Scientist: The target is a DUF3703 domain-containing protein from Sphingomonadaceae: MITSTAKPLTRTIVAPLLRDQYRLFRESSRTGDEAAAWRALEWEHILSQPYMGAHLASHWHMFRYAIELGDSREAAGQVVRFLLVPLGSLTGRLPAGNNGRARVSAFDPMPMPEGLAVLIEAARSAAERDA

The starting binder is a nanobody, numbered sequentially along its chain: QVQLVESGGGSVQAGGSLRLSCAASGTISSFRIMGWFRQAPGKEREGVAALFISLDVPYYADSVKGRFTVSLDNAKNTVYLQMNSLKPEDTALYYCAADRLYNIEFSDASSWAYWGQGTQVTVSA

Predicted starting complex, target first:
């Protein structure tokens, strides 16, 4: 087993990834592909957690989409999640891999999606290339 | 609507090189990711390499890292796979694949939306 001590991702590296996930969400929701739209928002949430502004925006995006879908449980949960963001940022309690969905505890770490783990590793490689 | 056309396959002795091409029928900027899969006889289709288009960042399976290189020519709407130091175990039918989404699973061929017809690569001992 290889244990990797990887460089932390910088905001410069993460920002384009966040924009891409939001764009994918917009495209997927426009075509009615709900599963792909939620997957994009979930990946956006995972990437956004270290950055309070992006983290708040992620929950706002999930809230709006839940309203568009008429999912009142998801919408209410997103309000709660949105309000918890400053607490998580101030305490450092940002559970790794948490997808941000209302039916998941805000405090539970989750396995990283394999495709997102690959994307993050590619972004780290790009950072070393450009350094 | 969208078509991917592979070329460049063939036969080569171990240690040799081949360059595969995948031309897209639309502008390549409409895809977020393009990549290569391969399928050896009696085996499942497996991911080989991919390129995150807007990031210009490649990803490689461990079995080919250091030997294969993926690159993009925007002017020709074409993605290349340069295969060096080929081994007999690289023998397979190679497929170009693409998606308009980043959030596919690399190990799951069924998650990719667009596919070429494949080009045969044979590496003799």
């Amino acid at each position: 087993m290889i244990t990797s001590t990887a460089k932390p991702l910088t905001r410069t590296i993460v920002a384009p990834l966040l924009r891409d996930q939001y764009r994918l969400f917009r495209e997927s929701s426009r075509t009615g592909d709900e599963a792909a739209a939620w997957r994009a928002l979930e990946w956006e949430h995972i990437l956004s957690q270290p950055y309070m502004g992006a983290h708040l925006a992620s929950h706002w995006h999930m809230f709006r989409y839940a309203i568009e879908l008429g999912d009142s449980r998801e919408a209410a949960g997103q309000v709660v999640r949105f309000l918890l963001v400053p607490l998580g940022s101030l305490t450092g309690r940002l559970p790794a891999g948490n997808n941000g969905r209302a039916r998941v505890s805000a405090f539970d770490p989750m396995p990283m999606p394999e495709g997102l783990a690959v994307l993050i590793e590619a972004a780290r490689s790009a950072a070393e290339r450009d350094a | 609507q969208v078509q991917l056309v592979e070329s460049g396959g063939g036969s080569v002795q171990a240690g040799g090189s081949l360059r595969l091409s995948c031309a897209a029928s639309g502008t390549i900027s409409s895809f977020r990711i393009m990549g290569w899969f391969r399928q050896a006889p009696g085996k499942e289709r497996e991911g080989v390499a991919a390129l995150f288009i807007s990031l210009d960042v490649p990803y490689y399976a461990d079995s080919v890292k250091g030997r294969f290189t993926v690159s993009l020519d925007n002017a020709k709407n074409t993605v290349y796979l340069q295969m060096n130091s080929l081994k007999p175990e690289d023998t397979a039918l190679y497929y170009c694949a693409a998606d308009r989404l980043y959030n596919i699973e690399f190990s799951d061929a069924s998650s990719w939306a667009y596919w070429g017809q494949g080009t045969q690569v044979t590496v003799s001992a």

All structures and changes in binding here are predictions, not measurements.

The first mutant has tyrosine in place of the binder's Asp56 and aspartate in place of Asn103. Asp56 makes a backbone hydrogen bond to target Arg129; Asn103 makes one to Arg39 and rests against Arg39 and Trp43. What consequence does this have?

Colleague: Predicted binding is essentially unchanged, so the parent sequence stays. Tyr56 keeps the backbone bond. Asp103 gains a salt bridge to Arg39 but loses its backbone bond and Trp43 contact, perhaps an even trade.

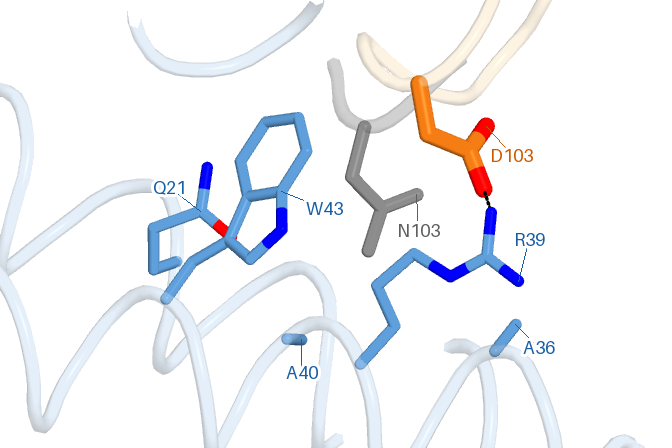
Aspartate in place of Asn103 near target Arg39 and Trp43, with the old side chain gray, the new one orange and target residues blue. Dashes in these pictures mark polar contacts in a single prediction; the discussion ignores those that don't recur across predictions.

Scientist: How do serine in place of Asp56 and aspartate in place of Ser107 affect the favourability of binding? Ser107 hydrogen-bonds to target Glu114.

Colleague: It is predicted to go down, and no reliable pose emerges. Asp107 may repel Glu114, though either substitution could be responsible.

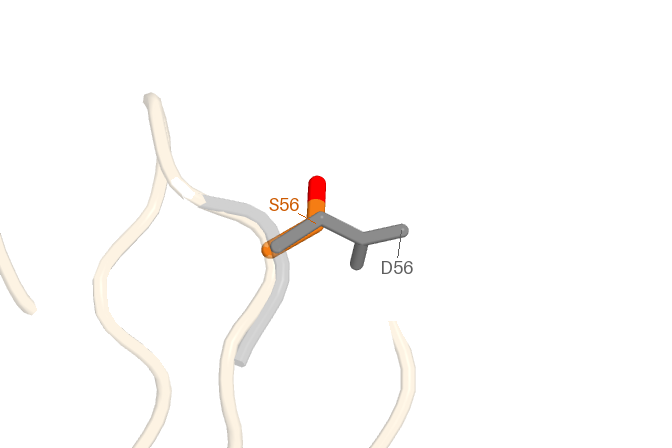
Serine in place of Asp56, laid onto the earlier pose, with no target residue near enough to draw.

Scientist: In CDR2, Leu55 grazes target Leu119 and Arg129, while Val57 lies against Ala122 and Ala126. Do tyrosine in place of Leu55 and histidine in place of Val57 weaken the interaction?

Colleague: No, the modelled interaction is essentially unaffected. Tyr55 spreads over the target helix from Leu119 to Ala126, and His57 hydrogen-bonds to Ser125. These contacts bring no evident gain, and neither substitution is kept.

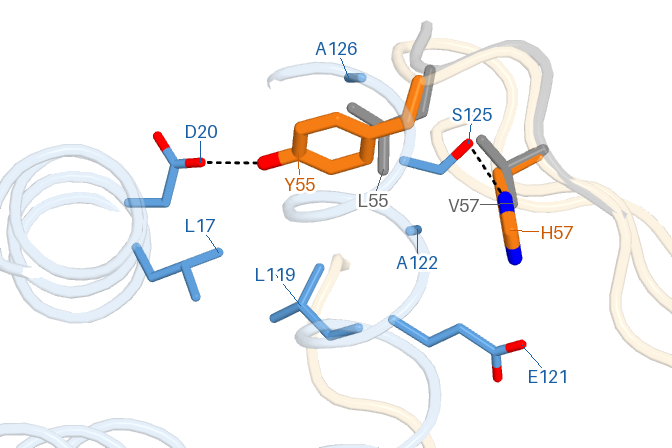
Tyrosine and histidine in place of Leu55 and Val57 near target Leu119, Ala122 and Ser125, with the old binder laid onto the new pose.

Scientist: Leu101 in CDR3 touches target Leu24. With asparagine in its place, how does the mutant compare with the parent sequence?

Colleague: It is predicted to bind better and becomes the parent sequence. Asn101 still touches Leu24, so the contacts don't explain the gain. A polar side chain may suit a spot close to the target's Glu27 and Ser28.

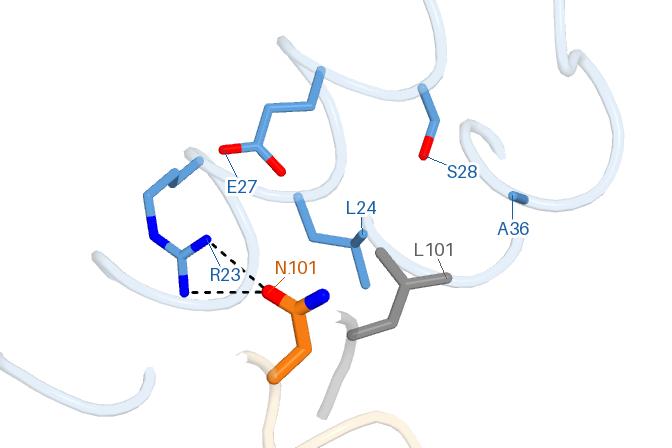
Asparagine in place of Leu101 near target Leu24, Glu27 and Ser28.

Scientist: Does aspartate in place of Val57, which covers target Ala122 and Ala126, strengthen the binder's hold?

Colleague: No, predicted binding gets far weaker, with no dependable pose. Those alanines probably offer a charge nothing to compensate for the water it must shed.

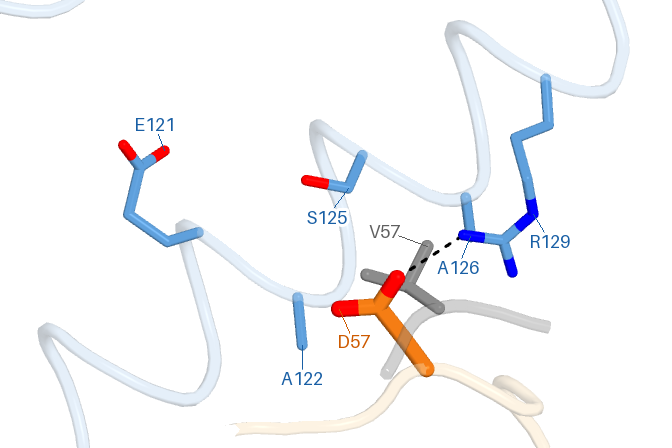
Aspartate in place of Val57 near target Glu121, Ala122 and Ala126.

Scientist: The binder's Pro58 has no consistent contact with the target. Does threonine in its place make a better binder?

Colleague: Yes, the predictions say so, and it is carried forward. Thr58 only brushes target Ala122 and Arg129, but its neighbours shift: Leu55 leaves Ala122 and Ala123 for target Asp20, Ser54 hydrogen-bonds to Asp20, and Tyr59 reaches target Glu121. Removing the rigid proline may let CDR2 settle differently.

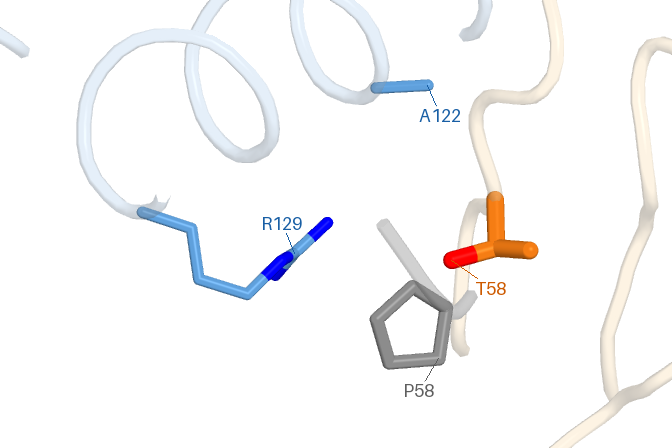
Threonine in place of Pro58 near target Ala122 and Arg129.

Scientist: Phe106 sits against target Val118 and makes a backbone hydrogen bond to Glu114. What does arginine in its place do to binding?

Colleague: Binding is predicted to become much weaker, and the pose is uncertain. Despite the acidic Glu114 nearby, this spot seems to need a nonpolar ring against Val118.

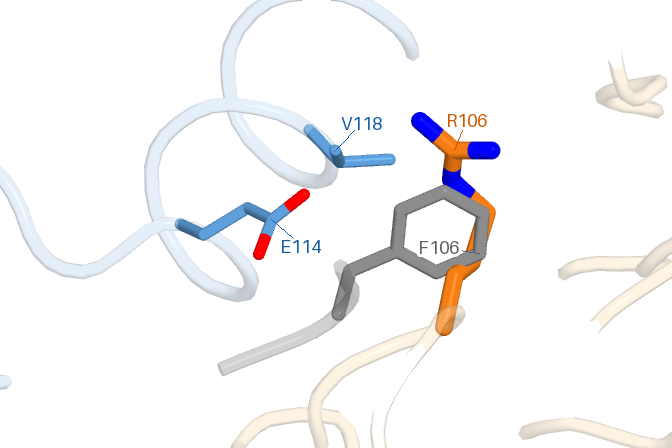
Arginine in place of Phe106 near target Glu114 and Val118.

Scientist: Phe52 contacts target Val118, Leu119 and Ala122. How does tyrosine in its place affect the favourability of binding?

Colleague: The computed favourability drops sharply, with no convincing pose. Tyrosine adds only a hydroxyl, so this hydrophobic patch probably lacks room or a bonding partner for it.

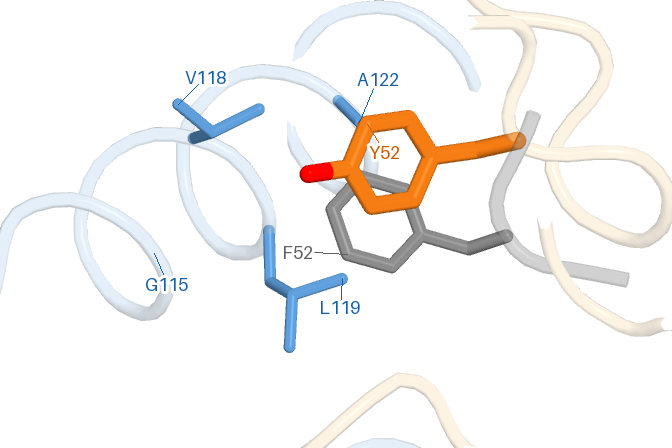
Tyrosine in place of Phe52 near target Val118, Leu119 and Ala122.

Scientist: Ser54 hydrogen-bonds to target Asp20 and Arg23. Glu105 bonds to the backbone of target Glu114 and Gly115, close to Glu114's negative charge. Do phenylalanine in place of Ser54 and proline in place of Glu105 weaken the interaction?

Colleague: No, the modelled interaction tightens, and both join the parent sequence. Phe54 lies against Arg23, while Pro105 just skims Glu114 and Gly115. The new packing or relief from charge repulsion could outweigh the lost hydrogen bonds, but the credit can't be divided.

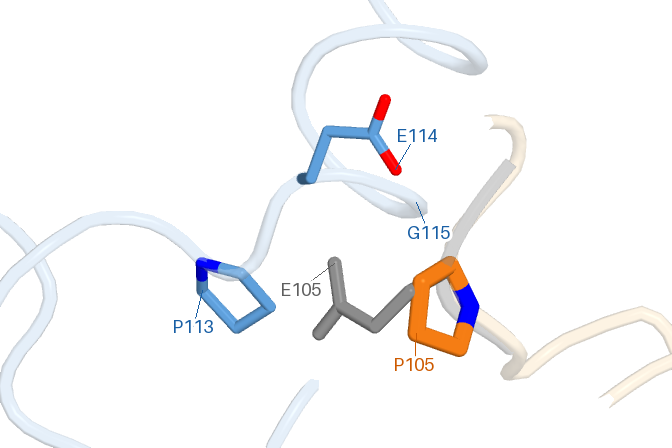
Proline in place of Glu105 near target Pro113, Glu114 and Gly115.

Scientist: Tyr59 touches target Val118 and Glu121, and Phe106 still meets Val118 and Glu114. With asparagine in place of Tyr59 and proline in place of Phe106, how does the mutant compare?

Colleague: It is predicted to bind far worse than the parent sequence. Both new residues reach Val118, but the backbone bonds from binder positions 106 and 107 to Glu114 disappear, as does the salt bridge from framework Lys65 to Glu121. Losing two aromatic rings may loosen this side of the interface, though their separate effects are unknown.

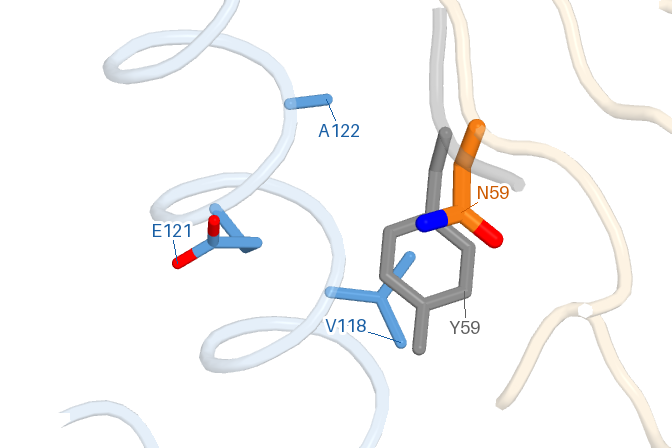
Asparagine in place of Tyr59 near target Val118, Glu121 and Ala122.

Scientist: Does isoleucine in place of Thr58, which just grazes target Ala122, strengthen the hold?

Colleague: No, predicted binding stays roughly where it was, and threonine remains. Ile58 makes the same faint contact, consistent with the earlier gain coming from proline's removal.

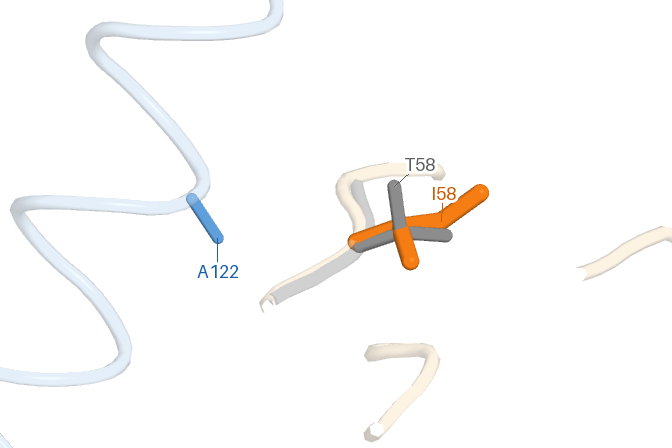
Isoleucine in place of Thr58 near target Ala122.

Scientist: Val57 now spans target Ala122, Ala123 and Ala126. Does leucine in its place make a better binder?

Colleague: No, it's no different in the predictions, so valine stays. Leu57 keeps Ala122 and Ala123 but loses Ala126. The site seems to tolerate varied uncharged shapes.

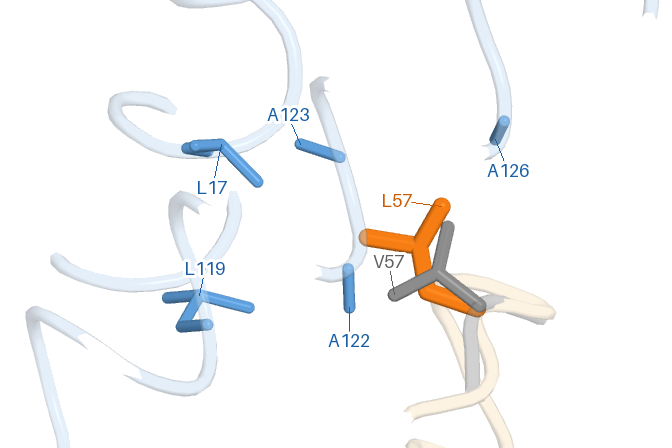
Leucine in place of Val57 near target Ala122, Ala123 and Ala126.

Scientist: What follows from tryptophan in place of Phe52, on the target's Val118, Leu119 and Ala122, together with valine in place of Ile104, which lightly touches target Trp43 and Gly115?

Colleague: Predicted binding becomes far weaker. Trp52 contacts the same residues, and Val104 brushes only Gly115. Elsewhere, binder Tyr102 loses Trp43 and Lys65 loses its salt bridge. The larger ring may wedge the surfaces apart, which would fit the tyrosine result, but Val104 could contribute.

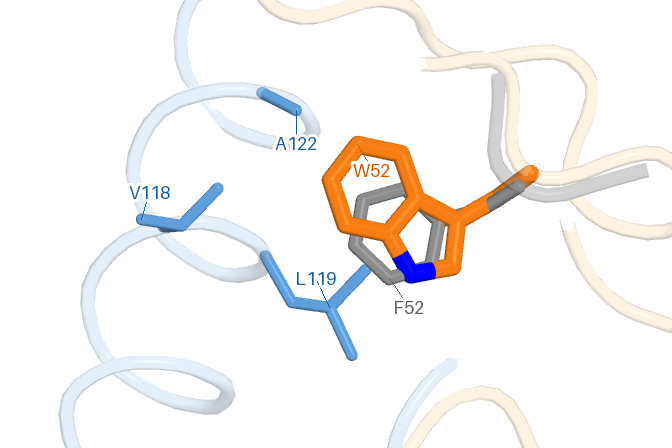
Tryptophan in place of Phe52 near target Val118, Leu119 and Ala122.

Scientist: Leu55 now rests on target Leu17 and Asp20. How does tyrosine in its place, this time alone, affect favourability?

Colleague: It is predicted to fall steeply. Tyr55 keeps those contacts, reaches Leu119 and hydrogen-bonds to Asp20, while binder Val57 loses target Ala123. The contacts alone don't explain such a drop. Tyrosine was tolerated earlier alongside His57, so the shifted loop may now leave it too little room.

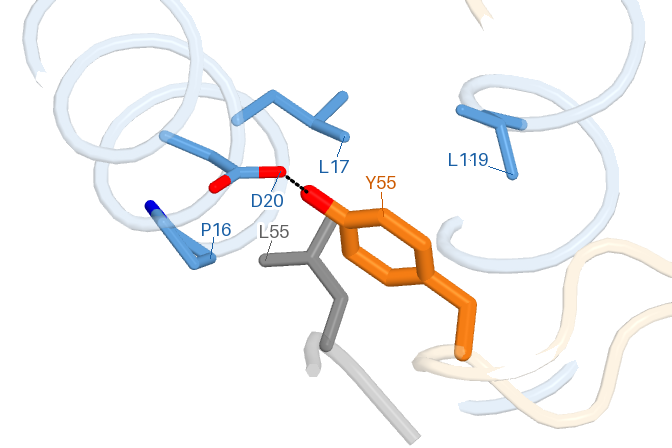
Tyrosine in place of Leu55 near target Leu17, Asp20 and Leu119.

Scientist: Does leucine in place of Phe54, which lies against target Arg23, weaken the interaction?

Colleague: No, the computed interaction is essentially unaffected, and phenylalanine stays. Leu54 hardly reaches Arg23, suggesting that the ring's contact there is dispensable.

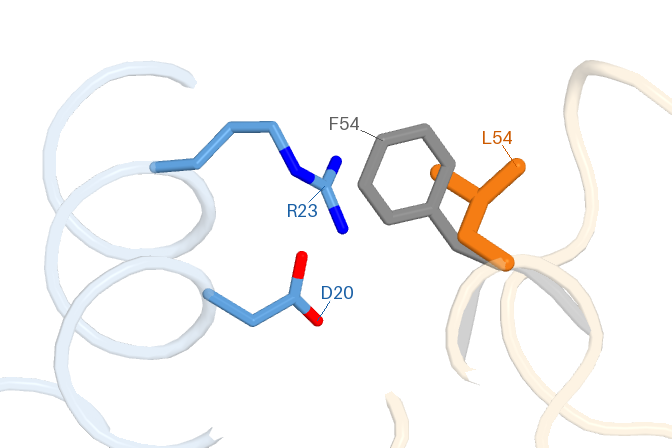
Leucine in place of Phe54 near target Asp20 and Arg23.

Scientist: Which design is best overall?

Colleague: The one carrying Phe54, Thr58, Asn101 and Pro105, which has a confidently modelled interface and is predicted to bind far better than the start: QVQLVESGGGSVQAGGSLRLSCAASGTISSFRIMGWFRQAPGKEREGVAALFIFLDVTYYADSVKGRFTVSLDNAKNTVYLQMNSLKPEDTALYYCAADRNYNIPFSDASSWAYWGQGTQVTVSA

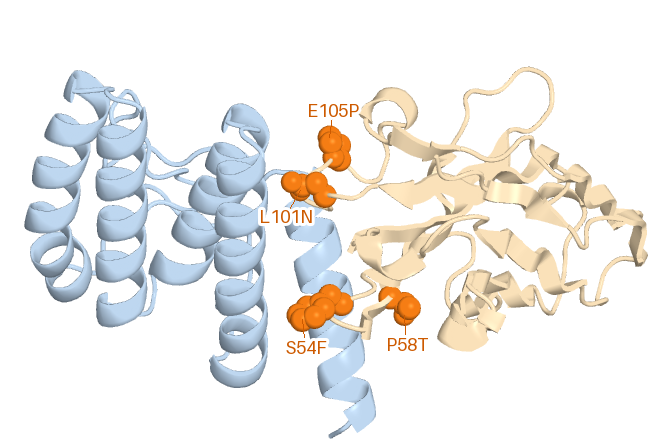
The final complex, with the target pale blue, the binder pale orange and side chains that differ from the start as orange spheres.

Scientist: What does this target want from a binder?

Colleague: The predictions favor close-fitting nonpolar cover for the target helix bearing Val118, Leu119 and Ala122. That means phenylalanine at binder positions 52 and 106 and an uncharged residue such as valine or leucine at 57, with Tyr59 alongside and Leu55 against target Leu17 and Asp20.

Polar contacts surround this patch in the final model. Binder Arg32 and Lys65 pair with target Glu27 and Glu121, Asn101 bonds to Ser28, and Ser107 to Glu114. Binder Tyr102 and Asn103 both bond to target Gln21 and lean on Trp43. Several of these go untested individually.

The predictions also favor asparagine over leucine at 101, threonine or isoleucine over proline at 58, and phenylalanine or leucine at 54 paired with Pro105. They argue against aspartate at 57, arginine at 106, larger rings at 52, tyrosine at 55 in the final loop and, less certainly, acidic side chains facing target Glu114.